# Side-chain swaps in a nanobody designed against an Aeromonas VgrG/Pvc8 protein

The target is a contractile injection system protein of the VgrG/Pvc8 family from Aeromonas salmonicida.

Target sequence: MAQSTGLQFTVKVGALADSTFVVASFKLEEGLNRPFNLKLEVASHQPDIDFGAVLDQPCELLVWYNGELQRRVCGVVSEFAQGDSGFRRTRYSLEVKPALWRLSLRQ

Starting nanobody, numbered sequentially along the chain: QVQLQESGGGLVQAGGSLRLSCAASRSISSFLMLNWYRQPPGMQRELVATIFFPLLNIYADSVKGRFTISRDRARNTVYLQMNSLKPEDTGVYYCNASSEWSGGKPDPEYWGQGTQVTVSS

Modelled complex:
Amino acid sequence: MAQSTGLQFTVKVGALADSTFVVASFKLEEGLNRPFNLKLEVASHQPDIDFGAVLDQPCELLVWYNGELQRRVCGVVSEFAQGDSGFRRTRYSLEVKPALWRLSLRQ
Amino acid sequence: QVQLQESGGGLVQAGGSLRLSCAASRSISSFLMLNWYRQPPGMQRELVATIFFPLLNIYADSVKGRFTISRDRARNTVYLQMNSLKPEDTGVYYCNASSEWSGGKPDPEYWGQGTQVTVSS
């Protein structure tokens, strides 16, 4: 039986409405060195979301504990893929370069 | 396959301190979450502290300001510094790690065997 952590995660992408994506899962790839990559699996009731509205856009993963915001993990969407459509839901995959990575590159 | 081994538990007077260690058999840099749980006598296991990568530390309300979670990447070890201990902190403390968040929980999870902490009044 898994223990409740009290943790919740939400995501914001570019100019899309905050309700556009629901986080299903995510992981940080260890990376072959630096930078780390954040891989997100999300769901949306919107099919066929425009790639231009997501790719290369700002992305924030929001970390909540017991309803209180703890941290924003900020980055840029480097990959976006549309997956299977289910019952009123479409799956999408995002790869995000964290904001810390971007600062080290000195854009 | 990941092995986690806790140490540093024991008997301590109320108001005292203990430092728990959790040695991992592989790099702790590969984990999304590194956690300490505890199971008080006759109660369910509860989350005490979490390191959520990158470097976000989260604490249960009952231990905020008294406990500090940390890690030493070079020694591949997670620590729990427990100060101002109370009898209510008595229990078996478990180290836990996971590489992914899926289905509303850490998954997969790896657990240590636990170390007993007893705080006498």

All structures and binding effects here are model predictions, and experiments might show otherwise.

1. The starting nanobody is the first template, and it takes three swaps: phenylalanine 53 to tyrosine and leucine 56 to isoleucine in the CDR2 loop, and serine 102 to arginine in CDR3. Computed binding goes down. In the template, Phe53 rests on target Leu28 and Phe36, Leu56 lies against target Val63, Gln70 and Arg71, and Ser102 grazes target Ala24 and Ser25. The mutant cannot be placed reliably on the target, so the effects of the hydroxyl, the altered branching and the charge remain unresolved. The template stays.

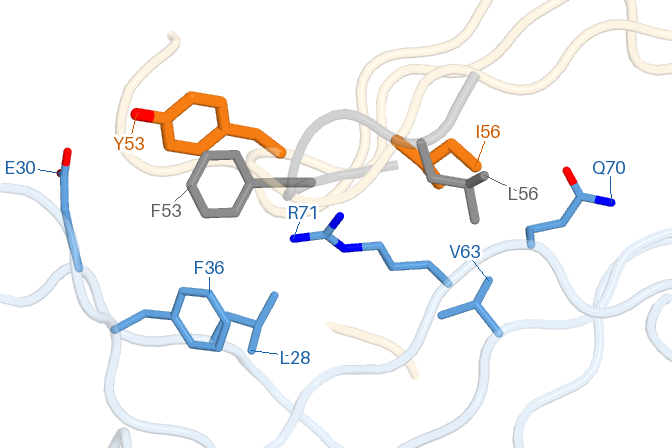
Leucine 56 to isoleucine and phenylalanine 53 to tyrosine, with old side chains gray, new ones orange, and target residues including Leu28, Phe36 and Arg71 blue. Each close-up shows one of several predicted models, with close polar atoms joined by dashes; the text counts only contacts that most of the models share.

2. Swapping leucine 55 to tyrosine in CDR2 leaves computed binding about level. Either side chain only brushes target Arg71, which suggests a peripheral position with room for a ring. A backbone hydrogen bond appears between binder Gly103 and target Ala24 without evident benefit, and the swap is not kept.

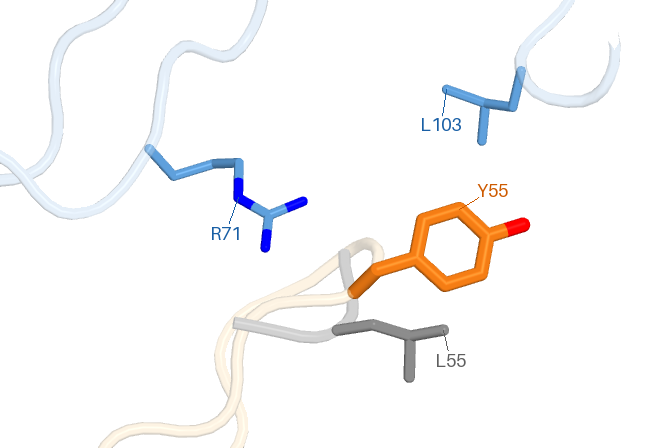
Leucine 55 to tyrosine, with target Arg71 and Leu103.

3. This mutant combines leucine 32 to serine in CDR1, leucine 55 to lysine and isoleucine 58 to valine in CDR2, and serine 99 to isoleucine in CDR3. It is a poorer predicted binder. The template's Leu32 and Ile58 lean on target Phe26 and Tyr65 respectively, while the other two positions hardly reach the target. Trimming hydrocarbon beside those aromatic residues may be the cost, though there is no dependable mutant complex to confirm it.

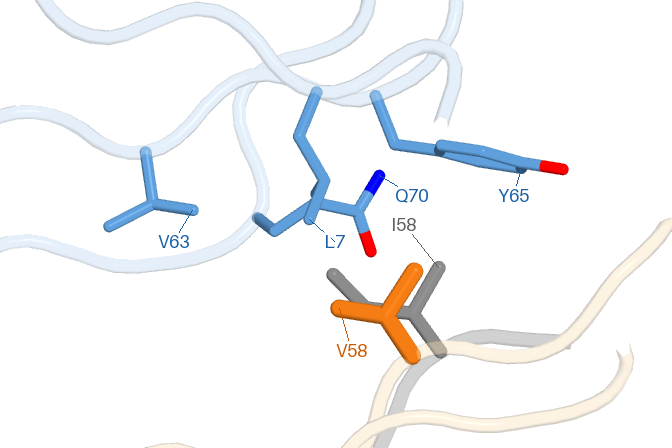
Isoleucine 58 to valine, with target Leu7, Val63, Tyr65 and Gln70.

4. With leucine 32 to glutamate alone, computed binding goes down. Leucine gives target Phe26 a nonpolar neighbor, whereas a carboxylate would have to shed water to occupy the same place. The mutant's placement is uncertain, but a preference for hydrophobic contact here is a reasonable inference.

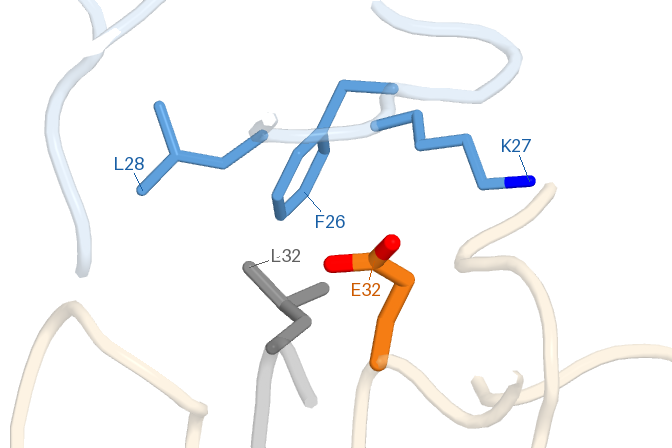
Leucine 32 to glutamate, with target Phe26, Lys27 and Leu28.

5. CDR2 receives phenylalanine 52 to tyrosine, leucine 55 to phenylalanine and leucine 56 to serine. Computed binding goes down sharply, and no clear binding arrangement emerges. The template's Phe52 sits among target Phe9, Phe26 and Val63, oily strand residues that may accommodate a hydroxyl badly. Serine also lacks the bulk that Leu56 lays against target Val63, Gln70 and Arg71. No swap can be blamed individually.

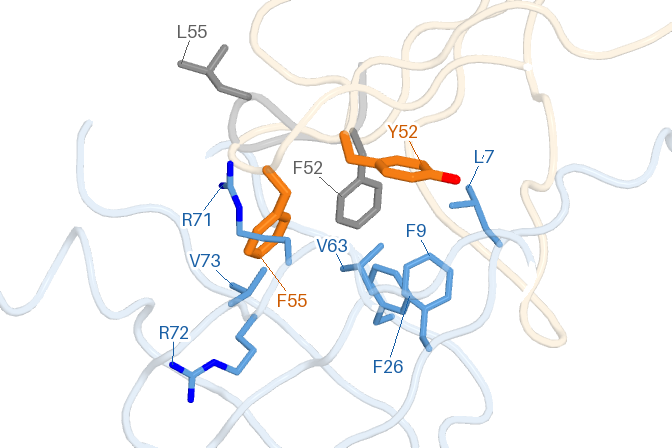
Phenylalanine 52 to tyrosine and leucine 55 to phenylalanine, laid onto the template's pose, with target Phe9, Phe26, Val63 and Arg71.

6. Changing isoleucine 58 to glycine makes a far poorer predicted binder. The swap deletes the side chain that meets target Tyr65 and gives the backbone more freedom. Either effect might explain why the nanobody no longer has a well-defined place on the target.

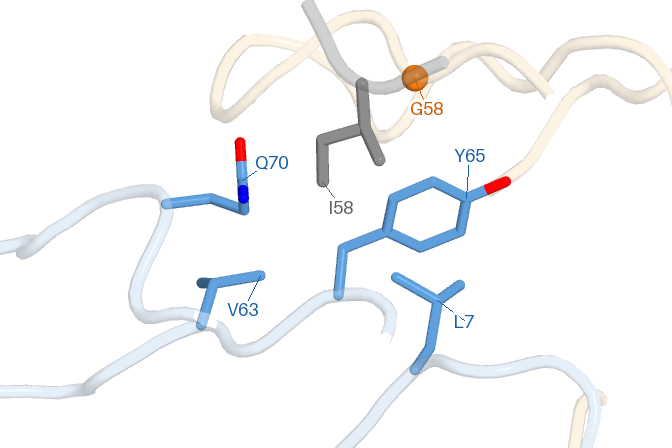
Isoleucine 58 to glycine, with target Val63, Tyr65 and Gln70.

7. At the same position, isoleucine 58 to tyrosine sends computed binding steeply down. No trustworthy complex shows where the ring goes. Since both removing and enlarging the side chain are costly, the space beside target Tyr65 seems to suit isoleucine's particular size and shape.

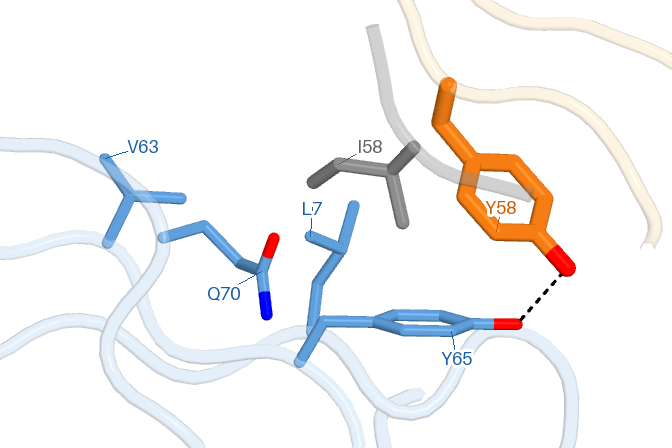
Isoleucine 58 to tyrosine, with target Val63, Tyr65 and Gln70.

8. Leucine 56 to valine and tyrosine 59 to asparagine in CDR2 accompany lysine 105 to phenylalanine in CDR3. The result is a poorer predicted binder whose contacts are uncertain. Of the original residues, only Leu56 is firmly engaged, since Tyr59 skims target Tyr65 and Lys105 has no regular partner. Shortening residue 56 is therefore a plausible but unproven cause. The starting nanobody remains the template.

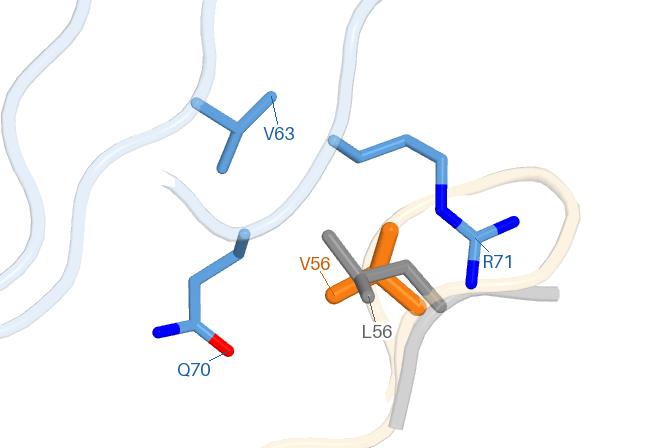
Leucine 56 to valine, with target Val63, Gln70 and Arg71.

9. The swap is proline 54 to tyrosine in CDR2, and computed binding goes up. Proline makes no lasting contact, whereas tyrosine reaches Glu30 in a target loop. Its neighbors adjust: binder Phe52 gains target Leu28, and binder Phe53 gains target Glu29 and Glu30, although binder Leu56 leaves target Val63. The long, polar-tipped ring probably engages unused surface, and removing proline's backbone constraint may help CDR2 settle. This mutant becomes the template.

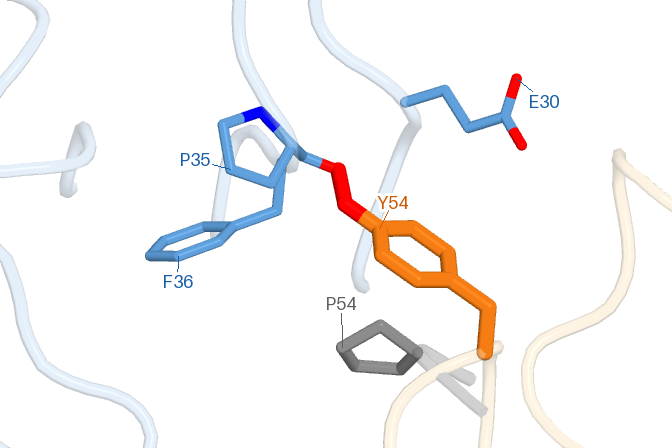
Proline 54 to tyrosine, with the old binder laid onto the new pose beside target Glu30, Pro35 and Phe36.

10. Phenylalanine 52 to leucine and phenylalanine 53 to valine are joined by two CDR3 swaps, glutamate 100 to glycine and tryptophan 101 to tyrosine. Computed binding goes down. Residue 52 keeps only target Phe9, Val53 scarcely reaches target Leu28, and Gly100 gives up target Lys27. Binder Tyr101 retains target Phe9 but loses tryptophan's contacts with Leu7 and Phe26, including the backbone hydrogen bond to the latter. A salt bridge from binder Arg73 to target Glu30 also disappears. Shrinking four side chains together appears to leave the target's strands poorly covered.

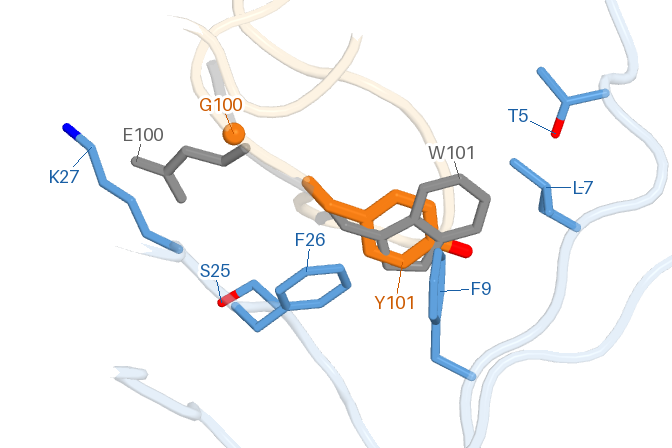
Tryptophan 101 to tyrosine and glutamate 100 to glycine, with target Leu7, Phe9, Phe26 and Lys27.

11. A mutant carrying serine 29 to leucine in CDR1, with tyrosine 54 to phenylalanine, leucine 56 to threonine and tyrosine 59 to serine, is a poorer predicted binder. The nanobody shifts, and Phe54 lacks tyrosine's contact with target Glu30. Binder Met33, Phe52 and Phe53 lose target Leu7, Leu28 and Glu29 respectively, and a new hydrogen bond from Thr56 to target Arg71 does not compensate. The Tyr54 hydroxyl may matter, but its removal is not tested alone.

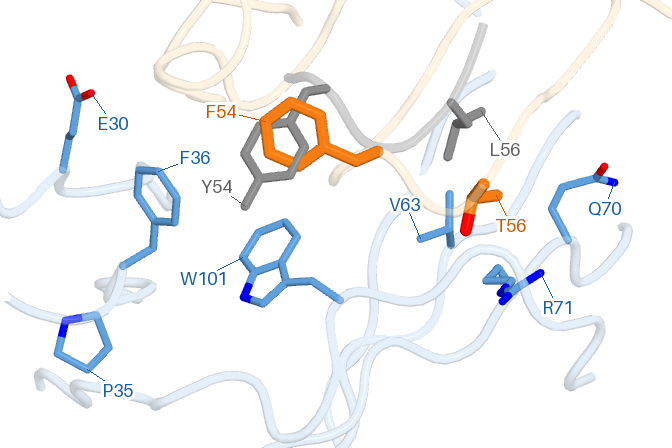
Tyrosine 54 to phenylalanine and leucine 56 to threonine, with target Glu30, Phe36 and Arg71.

12. Four swaps fall in CDR2: phenylalanine 52 to leucine, phenylalanine 53 to leucine, leucine 55 to valine and leucine 56 to isoleucine. The mutant is a better predicted binder and becomes the template. Leu52 holds target Phe9 and Val63, and Leu53 holds target Leu28, a narrower reach than the rings had. Ile56 stays against target Arg71, although residue 55 loses its backbone hydrogen bond to that arginine and binder Arg73 loses its salt bridge. In return, Tyr54 gains target Leu28 and Phe36, and Ile58 gains target Gln70. Together, the swaps may let the tyrosine seat more closely.

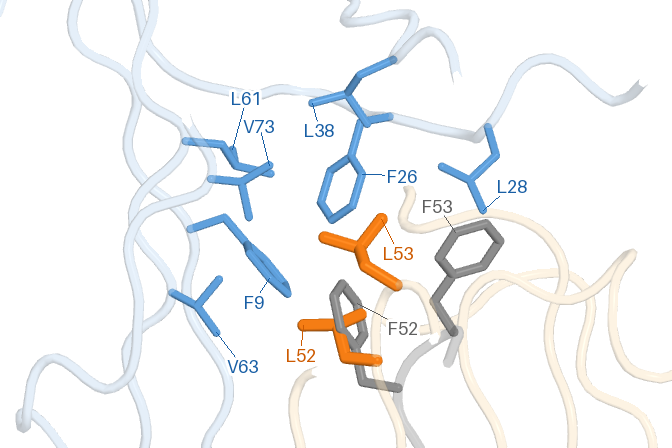
Phenylalanines 52 and 53 to leucine, with target Phe9, Phe26, Leu28 and Val63.

13. Leucine 53 to isoleucine and isoleucine 58 to leucine come with tryptophan 101 to tyrosine and glutamate 109 to tyrosine in CDR3. Computed binding goes far down, leaving no reliable complex. The template's Trp101 spans target Leu7, Phe9 and Phe26, and its replacement is shared with mutant 10, which makes it a suspect. Altered branching could also disturb residue 53 at target Leu28 or residue 58 at target Tyr65 and Gln70. Binder Glu109 has only a glancing contact with target Gln3 to lose.

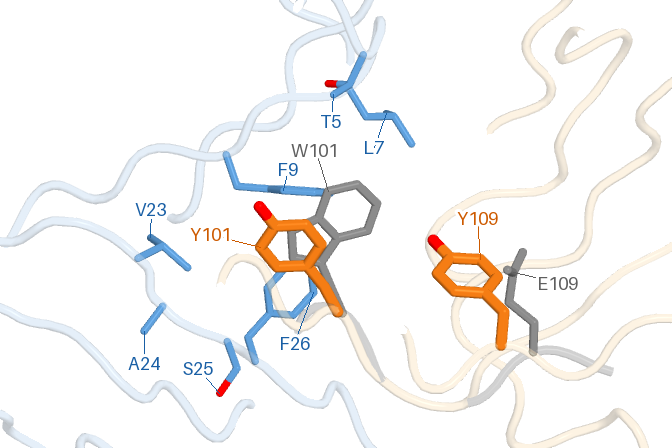
Tryptophan 101 and glutamate 109 to tyrosine, with target Thr5, Leu7, Phe9 and Phe26.

14. Together, leucine 32 to serine, leucine 53 to tyrosine and isoleucine 56 to leucine give a much poorer predicted binder. In the template, Leu32 covers target Phe26 and Leu28, Leu53 also meets Leu28, and Ile56 lies on target Arg71. The new contacts cannot be read with confidence, but serine at 32 would remove hydrophobic cover, in keeping with mutants 3 and 4. The other swaps may contribute.

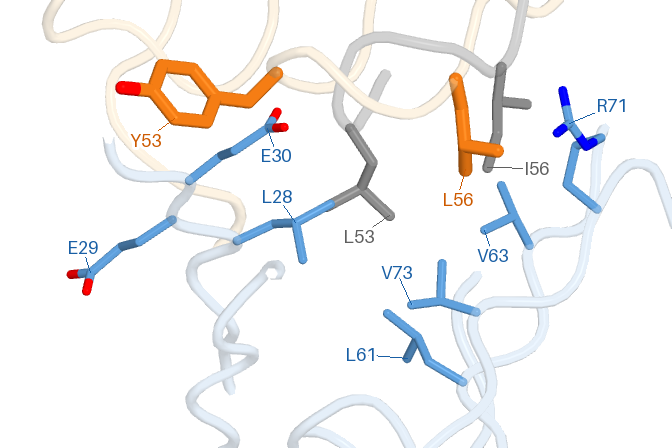
Leucine 53 to tyrosine and isoleucine 56 to leucine, with target Leu28, Glu30 and Arg71.

15. The swaps are phenylalanine 31 to alanine in CDR1, leucine 52 to phenylalanine, tyrosine 54 to phenylalanine and isoleucine 58 to leucine. Computed binding goes down heavily. The template's Phe31 only grazes target Leu28, but Leu52 and Ile58 are well engaged, and Tyr54 nestles against the target's Leu28, Phe36 and Trp101. Removing its hydroxyl while reshaping nearby side chains may spoil the fit of CDR2, although no credible complex shows how.

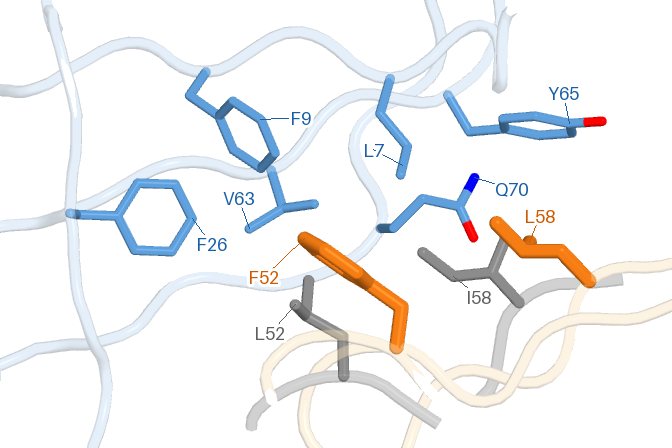
Isoleucine 58 to leucine and leucine 52 to phenylalanine, with target Phe9, Phe26, Val63 and Tyr65.

16. After aspartate 107 to serine in CDR3, computed binding is essentially unchanged. Neither residue keeps contact with the target, so this negative charge seems to play little part in recognition. The template retains aspartate.

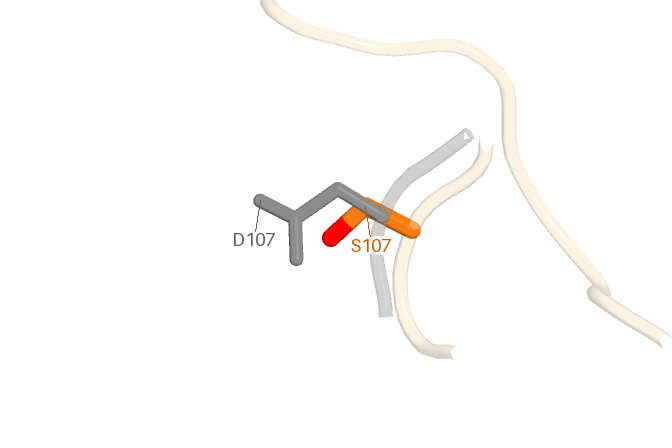
Aspartate 107 to serine, with no target residue close enough to draw.

17. Serine 30 to lysine in CDR1 and isoleucine 56 to tryptophan are combined with serine 102 to phenylalanine and glycine 103 to tyrosine in CDR3. This is a far poorer predicted binder, with no settled position on the target. The template's Ser30 lies near target Glu30, Ile56 meets target Arg71, and Ser102 and Gly103 run beside a target strand, where Gly103 forms a backbone hydrogen bond with Ala24. Every swap adds bulk, so crowding is a plausible explanation.

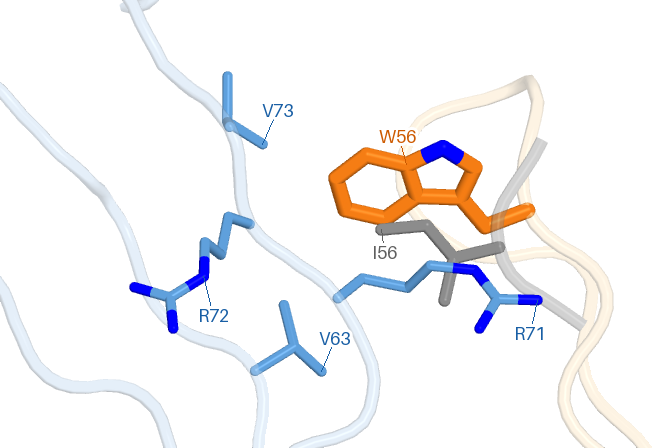
Isoleucine 56 to tryptophan, with target Val63, Arg71, Arg72 and Val73.

18. With valine 55 to glutamate and asparagine 57 to leucine in CDR2, plus lysine 105 to arginine, computed binding goes up. Glu55 only brushes target Arg71, Leu57 has no steady partner, and Arg105 just reaches target Ala2. Elsewhere, binder Ser30 settles against target Glu30 and Phe36, hydrogen bonding to the glutamate, while binder Leu53 leaves target Leu28. Charge attraction between Glu55 and the target arginine may help, but the swapped residues' contacts do not explain the gain. All three swaps enter the template.

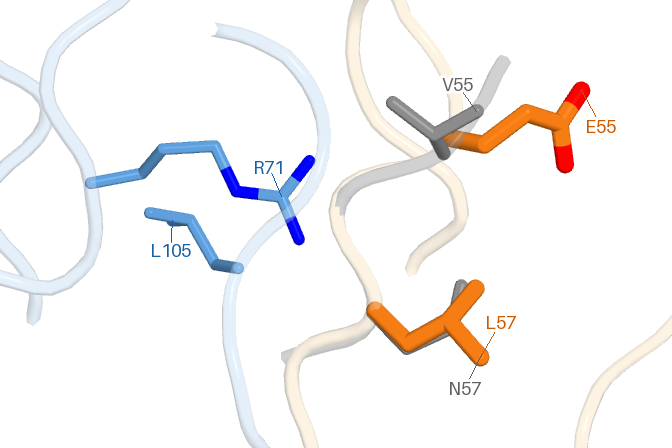
Valine 55 to glutamate and asparagine 57 to leucine, with target Arg71 and Leu105.

19. Changing serine 98 to alanine in CDR3 leaves computed binding about where it is, and the swap is not adopted. Neither side chain engages the target. Binder Ser30 loses its contacts with target Glu30 and Phe36 at no clear cost, which suggests that they are not the main source of the preceding gain.

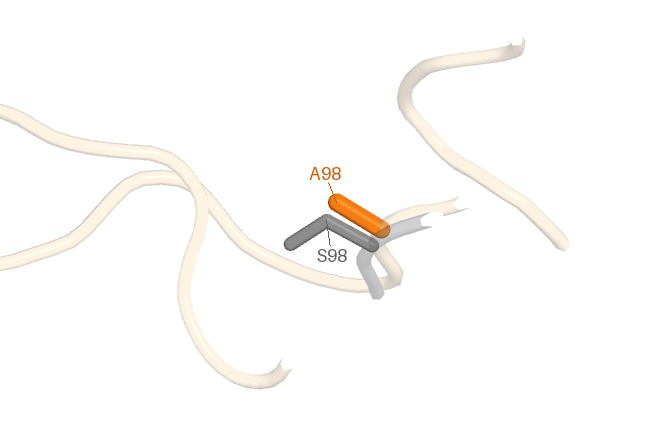
Serine 98 to alanine, with no target residue close enough to draw.

The best design is mutant 18, a far better predicted binder than the starting nanobody. It differs from the start in carrying Leu52, Leu53, Tyr54, Glu55, Ile56, Leu57 and Arg105.

Final sequence: QVQLQESGGGLVQAGGSLRLSCAASRSISSFLMLNWYRQPPGMQRELVATILLYEILIYADSVKGRFTISRDRARNTVYLQMNSLKPEDTGVYYCNASSEWSGGRPDPEYWGQGTQVTVSS

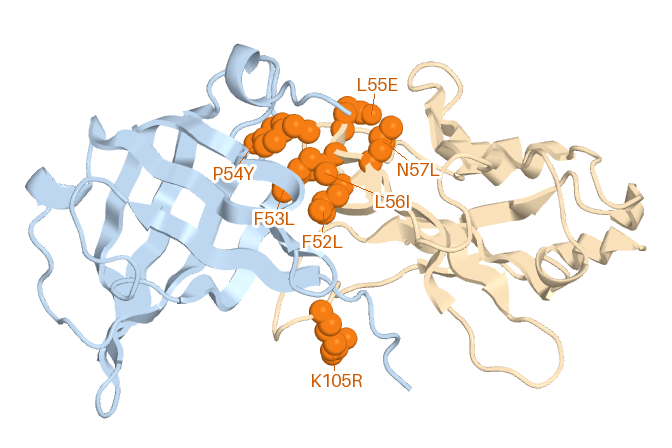
The final complex, with the target pale blue, the binder pale orange and side chains that differ from the start as orange spheres.

The predictions favor a binder that covers the target's hydrophobic strands with closely fitted nonpolar side chains. Binder Leu32, Met33, Leu52, Leu53 and Trp101 share the surface formed by target Leu7, Phe9 and Phe26, while Ile56 and Ile58 meet target Arg71 and Tyr65. Backbone hydrogen bonds join binder Trp101 and Gly103 to target Phe26 and Ala24.

They also favor tyrosine at binder position 54, the only swap shown to raise computed binding on its own. In the final model it lies among target Leu28, Pro35, Phe36, Val73, Pro98 and Leu103, and hydrogen bonds to the target backbone at Phe36 and Leu38. Such a site suits an aromatic ring with a polar tip.

The clearest things to avoid in the binder are glutamate at 32 and glycine or tyrosine at 58. Combined swaps argue less directly against serine at 32, phenylalanine at 54, valine or leucine at 58, tyrosine at 101, and bulky residues at 102 and 103. Positions 55, 98 and 107 appear more tolerant, each accepting a single swap with little change in predicted binding.